The binder covers a mixed surface of strands, loops and helices on its target, a bacterial ASCH domain-containing protein, where aromatic side chains lie among acidic ones. It is a 119-residue nanobody, numbered sequentially along its chain.

Target sequence: MTDIAERWWQALRRDRPDLALPEQYDLWYFGDSEDLARELLELVLAGTKTATAGLVWGADEAGTPKPGGYSLITDFDGTPRCVLQTMEVRVLPFDRVDAAFAHDEGEDDRSLASWREAHWSYFGRRCAELGREPTLDMPVFCERFRLVYPQPRG

Starting binder: QVKLQESGGGLVQPGESLTLSCAVSVRLSSFASVGWYRQAPGKQREMVASITNSGRTNYLDSVKGRFTVSRDNTKNTVKLQMNSLKPEDTAIYYCNAAQNSRYFDIDYWGQGTQVTVSS

Predicted complex (target, then binder):
Amino acid sequence: MTDIAERWWQALRRDRPDLALPEQYDLWYFGDSEDLARELLELVLAGTKTATAGLVWGADEAGTPKPGGYSLITDFDGTPRCVLQTMEVRVLPFDRVDAAFAHDEGEDDRSLASWREAHWSYFGRRCAELGREPTLDMPVFCERFRLVYPQPRG
Amino acid sequence: QVKLQESGGGLVQPGESLTLSCAVSVRLSSFASVGWYRQAPGKQREMVASITNSGRTNYLDSVKGRFTVSRDNTKNTVKLQMNSLKPEDTAIYYCNAAQNSRYFDIDYWGQGTQVTVSS
């Protein structure tokens, strides 16, 4: 947790007590590159992206998403940009993620086919780091969230 | 395959300087932060210095003002200038490159380079 993120969080708690933000939050950015983090963040700010997915393999205990938990989302450089609250978490085999979730993830044309192609590639990069091969039944965190701050634009 | 290779370690006298260098096999902009950790025998590995993609730095309190971290995106290298070295700076120094994932932190490590400051 960086000093910049903590100061930002505490300032927001002081300035917006109505949000009832807790002391504890997760600090992260979307994707695995500067371009991807920027693109996915803009989708969240636009209200198009209300879900995110991650590979269960290699996840640590602190990284296990919890319903009701709060996240401070940064850009790739660590500058705070928004606050999300996790609303729902499911763990599904990759091939059981459905079209409704793909649509809520809001990426590309929002279709399941596009979601499968993109996430096979994305999770494949993580699998390579873990020394594993991706499989259709690899477990995936399927997380839905709401944008808490700034207020959604659409 | 991300590879990090340190160089520049050695044996020095108190008060002397060393420059550590880390060659990174991919673009430095692939990581949210790069930097240096150290581990003395029997101690936990600790962050010494880090630098973000935008150039923002963070330092261990005991090295502030003596150590300077820098990056060269053209050469894909990270450097640690260590001035006014003290015996307590003796450790293996590791280059680190990091990303923050929703579900796990990813850290890539070099093999380490020994810095020894005589007592």

All structures and changes in binding described here come from computation, not measurement.

Initially, the binder's CDR2 loop gathers around target D77, while R102 and Y103 in CDR3 reach target E143 and the nonpolar residues nearby. Each trial mutates the template, the best design so far.

## Trial 1: positions 53, 100 and 106

After mutation of N to F at position 53, N to R at 100 and I to D at 106, the binder shows a predicted loss in affinity. In the template, N53 hydrogen-bonds to target E34 and D77, N100 to target Y29, and I106 rests against target R126. The variant cannot be placed reliably, so contacts do not explain the loss.

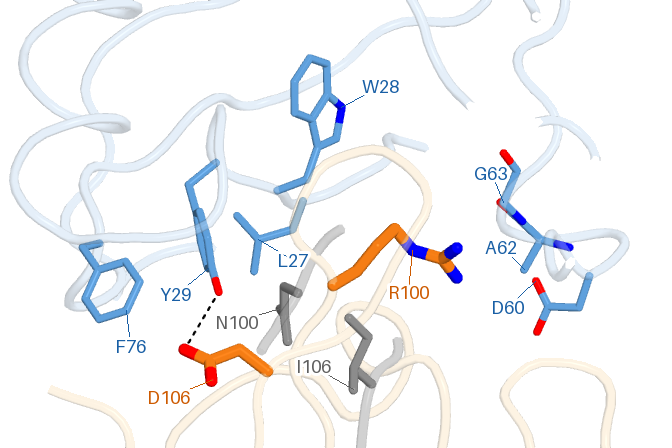
N to R at 100 and I to D at 106 near target W28, Y29 and D60, with old side chains gray, new ones orange and target residues blue. Only one of the repeated predictions is pictured each time, with dashes for its possible hydrogen bonds; the text goes by what most predictions agree on, which may be fewer bonds.

## Trial 2: positions 30, 52 and 54

With S to R at position 30, T to S at 52 and S to Q at 54, the binder's modelled hold is far stronger, and this becomes the template. In CDR1, S30 only grazes the target, whereas R30 lies against target F76 and D77. Binder positions 52 and 54 release D77, and Q54 instead hydrogen-bonds to target E6 and the E23 backbone. The binder shifts, bringing its R27 to target T79 and its N53 to target Y25 and L27. This new seating probably underlies the gain, though no single mutation can be credited.

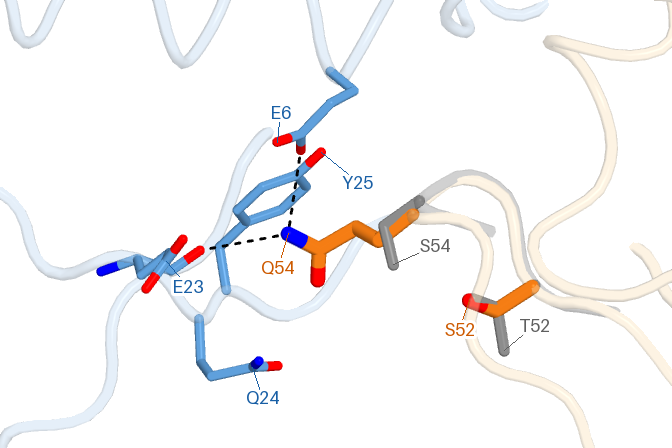
S to Q at 54 and T to S at 52 near target E6, E23 and Y25, with the old binder overlaid on the new pose.

## Trial 3: position 100

Carrying N to R at position 100, the binder is expected to attach more firmly, and the mutation is kept. Binder N100 leans on target W28. Arginine preserves that contact and adds packing against target A62, a backbone hydrogen bond with Y29 and a salt bridge with D60. Its long, positively charged side chain appears to suit an aromatic patch bordered by an acid.

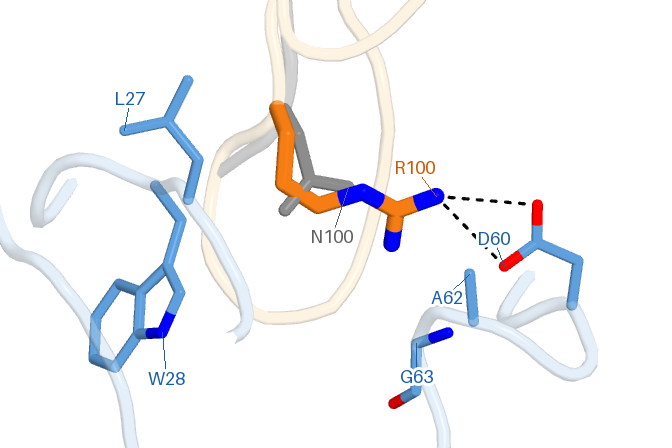
N to R at 100 beside target W28, D60 and A62.

## Trial 4: position 101

Placed in the template, S to R at position 101 seems unfavorable to predicted binding. Binder S101 hydrogen-bonds to the target backbone at Y29 and G31. Arginine keeps the G31 bond and reaches target Y122, but the Y29 bond disappears, as do those from binder R27 to target D77 and T79. Accommodating its bulk may disturb CDR1.

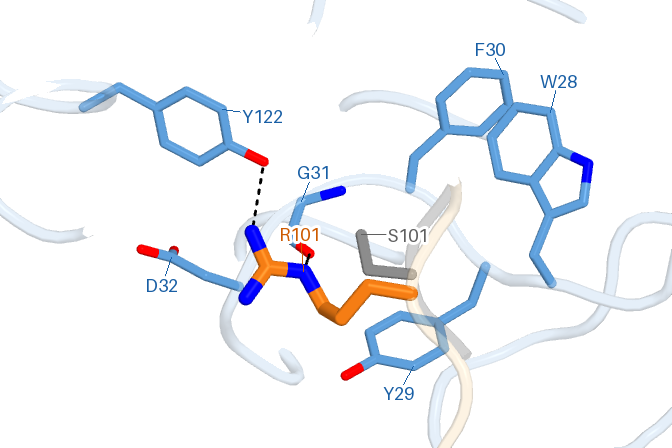
S to R at 101 beside target Y29, G31 and Y122.

## Trial 5: positions 29, 102 and 103

The variant with S to G at position 29, R to P at 102 and Y to T at 103 is computed to be a far weaker binder. In the template, S29 touches target I4, R102 forms salt bridges with target D26 and E143, and Y103 nestles against target P65 and F141. No dependable pose emerges, but removing both the charge and the ring is a plausible cause.

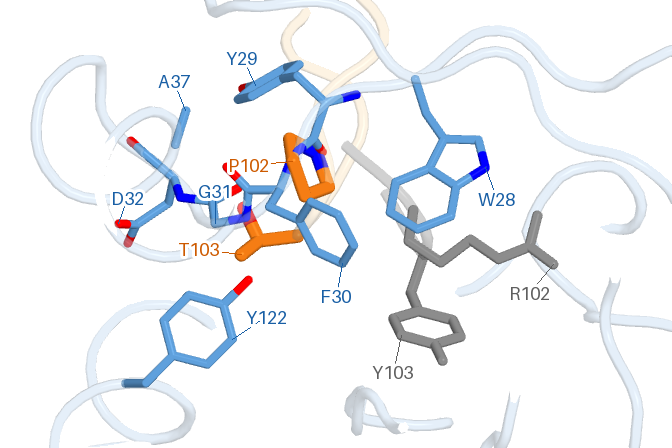
R to P at 102 and Y to T at 103, overlaid on the earlier pose near target W28, Y29 and Y122.

## Trial 6: position 106

With I to D at position 106, predicted binding comes out stronger, and D106 joins the template. In the current pose, isoleucine scarcely reaches target Y29 and D32. Aspartate hydrogen-bonds to Y29, apparently outweighing the loss of binder S101's bond to that residue's backbone.

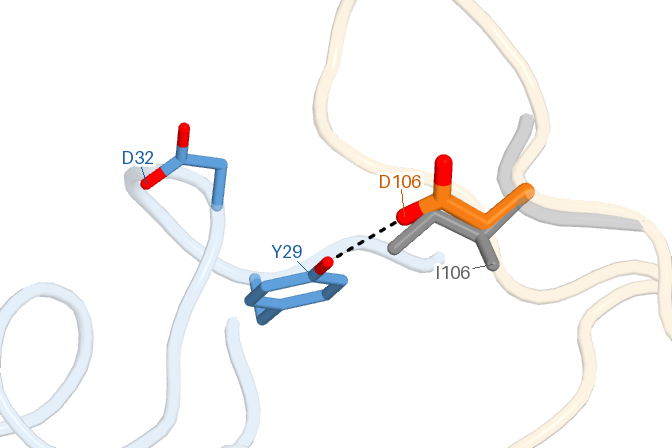
I to D at 106 beside target Y29 and D32.

## Trial 7: position 101

After mutation of S to M at position 101, the binder shows a large loss in computed affinity. Methionine lies against target Y29 and D32 but lacks serine's hydroxyl, and the bond to target G31 vanishes. Binder N53 also loses its contacts with target D3, Y25 and L27, suggesting that the disturbance spreads to CDR2.

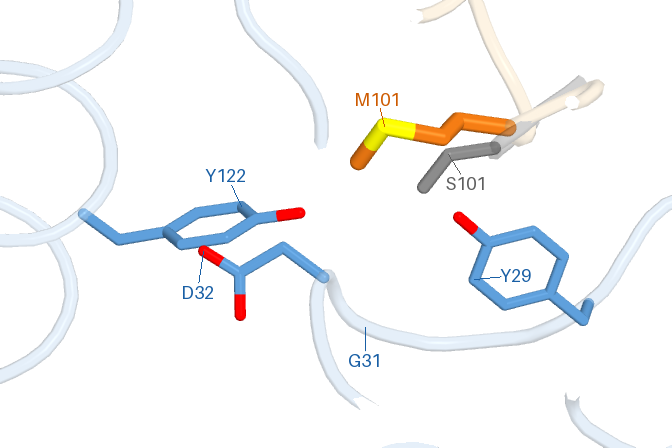
S to M at 101 beside target Y29, G31 and D32.

## Trial 8: positions 29, 53 and 101

In the variant with S to R at position 29, N to L at 53 and S to V at 101, the predicted hold is much weaker. Leucine and valine side chains cannot reproduce the hydrogen bonds from binder N53 to target D3 and Y25, or from binder S101 to target G31. Without a trustworthy pose, this explanation remains tentative.

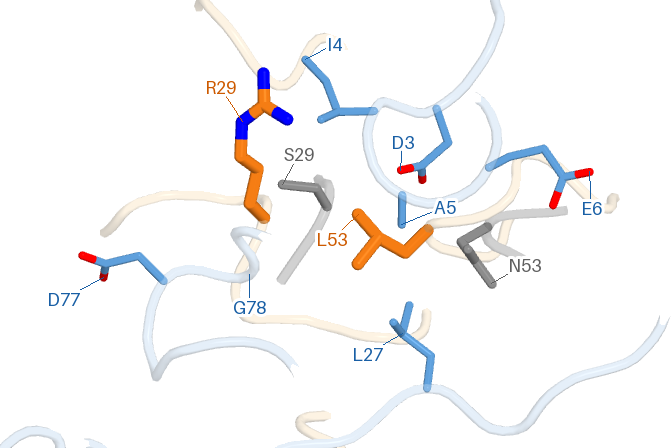
N to L at 53 and S to R at 29 near target D3, I4 and L27.

## Trial 9: position 30

Carrying R to E at position 30, the binder is predicted to attach far less firmly. Arginine rests on target F76 and D77, whereas glutamate hardly meets the surface, perhaps repelled by D77. Binder R27 loses target D77 and T79, and starting contacts return, including binder N53 with target E34. R30 therefore seems to stabilize the seating adopted in trial 2.

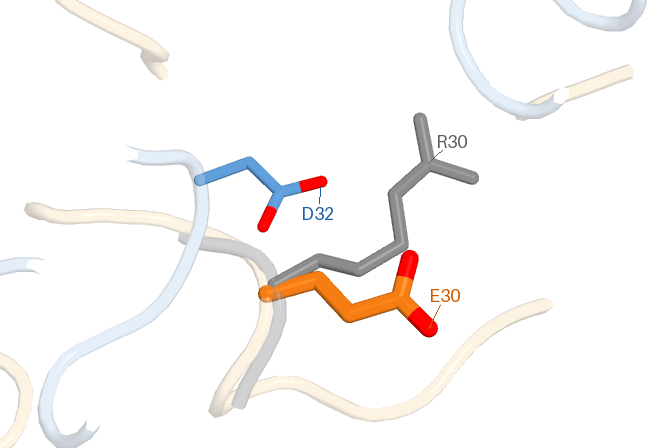
R to E at 30 near target D32, with the old binder overlaid on the new pose.

## Trial 10: position 101

In the model, S to G at position 101 appears strongly unfavorable to binding. Glycine merely brushes target W28 and Y29 and loses serine's bond to target G31. Since both larger and smaller replacements fare worse, the site probably favors a compact hydrogen-bonding residue. Consistent with this, arginine retains the G31 bond and costs least.

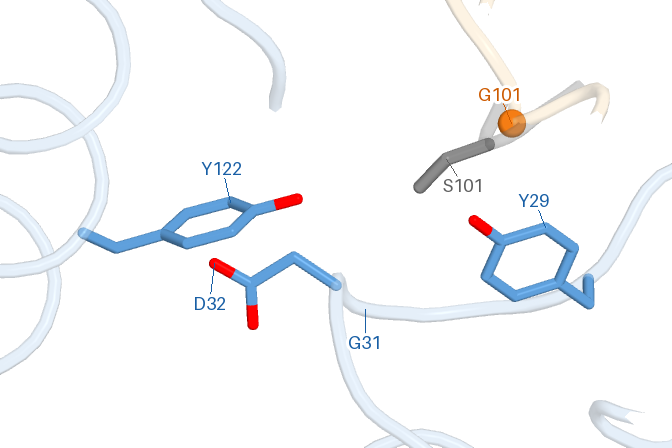
S to G at 101 beside target Y29 and G31.

## Trial 11: position 100

Set against the template, the variant with R to N at position 100 is a far weaker predicted binder. Asparagine still contacts target W28 and Y29 but gives up A62 and the D60 salt bridge, while binder S101 and R102 lose their bonds to target G31 and T86. Arginine may thus also steady its CDR3 neighbors.

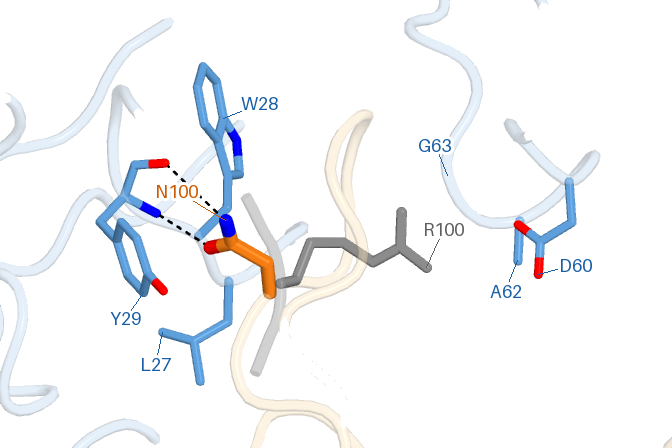
R to N at 100 beside target W28, Y29 and D60.

## Trial 12: positions 30, 54 and 100

With R to S at position 30, Q to N at 54 and R to N at 100, computed binding comes out far weaker. Binder S30 only skims target F76, the shorter N54 bonds to target D77 instead of E6 and E23, and N100 lacks the bridge to target D60. The pose shifts and binder R27 loses its bonds, although the mutations' shares cannot be separated.

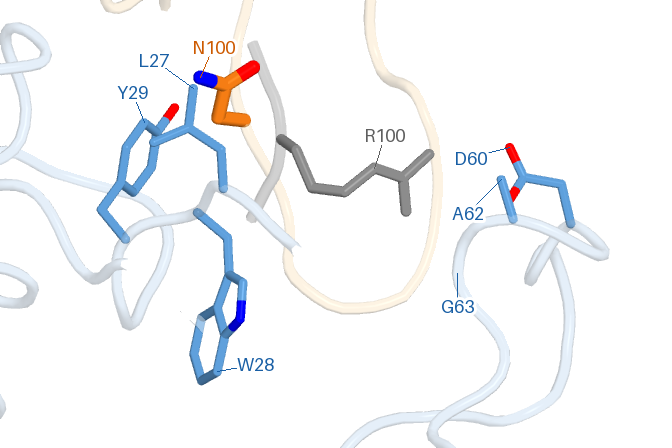
R to N at 100 near target Y29, D60 and A62.

## Trial 13: positions 29, 53 and 104

After mutation of S to Y at position 29, N to M at 53 and F to K at 104, predicted affinity falls sharply. The new tyrosine still touches target I4, but binder M53 loses the hydrogen bonds to target D3 and Y25, and neighboring Q54 loses its own. Binder K104 gains a salt bridge with target E129, yet places a positive charge beside target R126, where phenylalanine packs without repulsion. Both the lost bonds and the like charges may contribute.

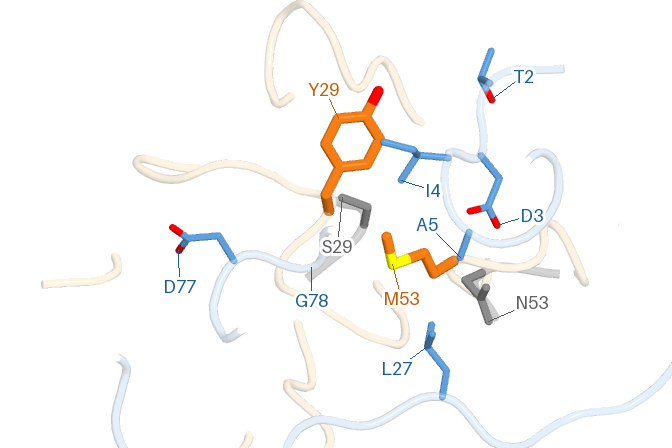
N to M at 53 and S to Y at 29 near target D3, I4 and A5.

## Trial 14: positions 56, 102 and 104

In the variant with R to S at position 56, R to E at 102 and F to Y at 104, the modelled hold is far weaker. In the template, R56 touches target Q24 and F104 touches target R126. The variant's placement is uncertain, but glutamate at 102 would probably be repelled by target D26 and E143, the arginine's partners.

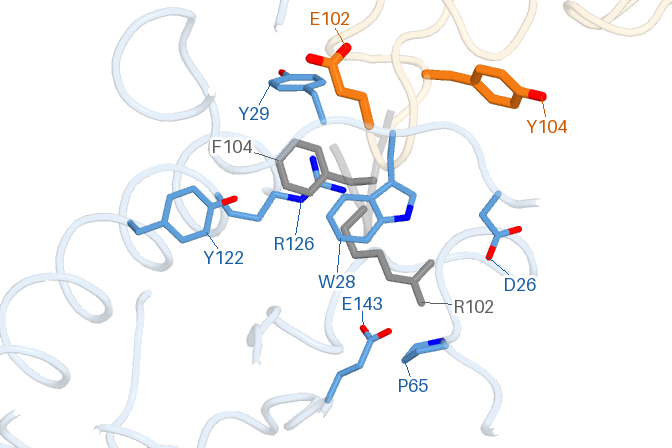
R to E at 102 and F to Y at 104, overlaid on the earlier pose near target D26, R126 and E143.

## Trial 15: position 103

Carrying Y to K at position 103, the binder is expected to attach less firmly. Tyrosine fits against target A53, G54, P65 and F141 and hydrogen-bonds to E143. Lysine instead forms salt bridges with target E105 and E107, close to the target's positive K49. These new pairings apparently do not repay the loss of the ring's contacts.

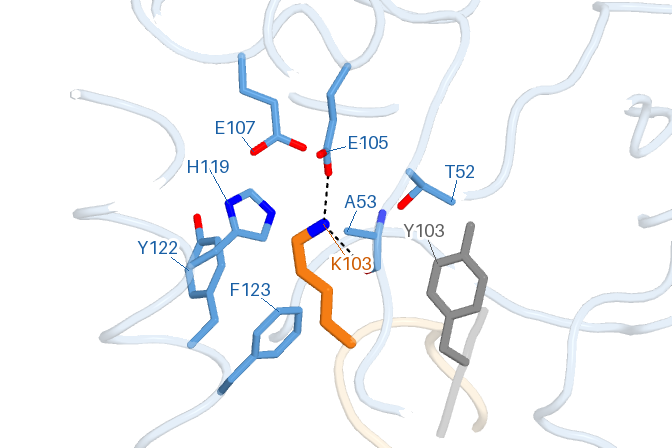
Y to K at 103 near target A53, E105 and E107, with the old binder overlaid on the new pose.

## The resulting interface

The best design is the template from trial 6, predicted to bind far more strongly than the start. It carries R30, S52, Q54, R100 and D106.

Final binder: QVKLQESGGGLVQPGESLTLSCAVSVRLSRFASVGWYRQAPGKQREMVASISNQGRTNYLDSVKGRFTVSRDNTKNTVKLQMNSLKPEDTAIYYCNAAQRSRYFDDDYWGQGTQVTVSS

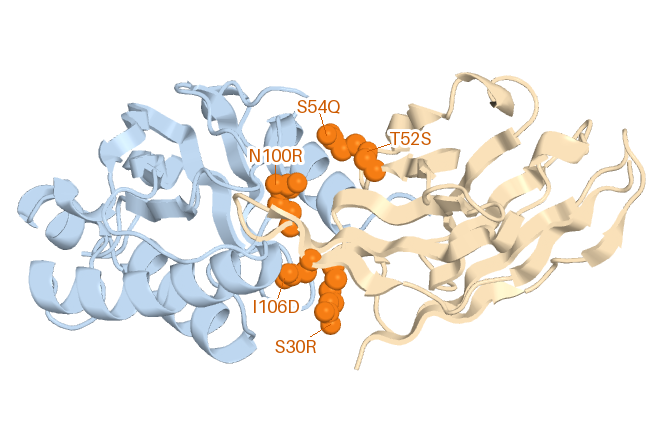
The final complex, with the target pale blue, the binder pale orange and side chains that differ from the start as orange spheres.

The predictions favor arginine where the target pairs an aromatic residue with an acid: binder position 30 at target F76 and D77, 100 at W28 and D60, and 102 at W28, D26 and E143. In CDR3 they also favor a small, hydrogen-bonding serine at 101, tyrosine at 103 and aspartate at 106. In CDR2, the amides N53 and Q54 supply hydrogen bonds to the target's N-terminal region, although the evidence for these, as for R102, comes only from combined mutations.

The same predictions argue against acidic residues at 30 and probably 102, shortening 100 to asparagine, enlarging or removing the side chain at 101, lysine at 103 and, more tentatively, hydrophobic residues at 53.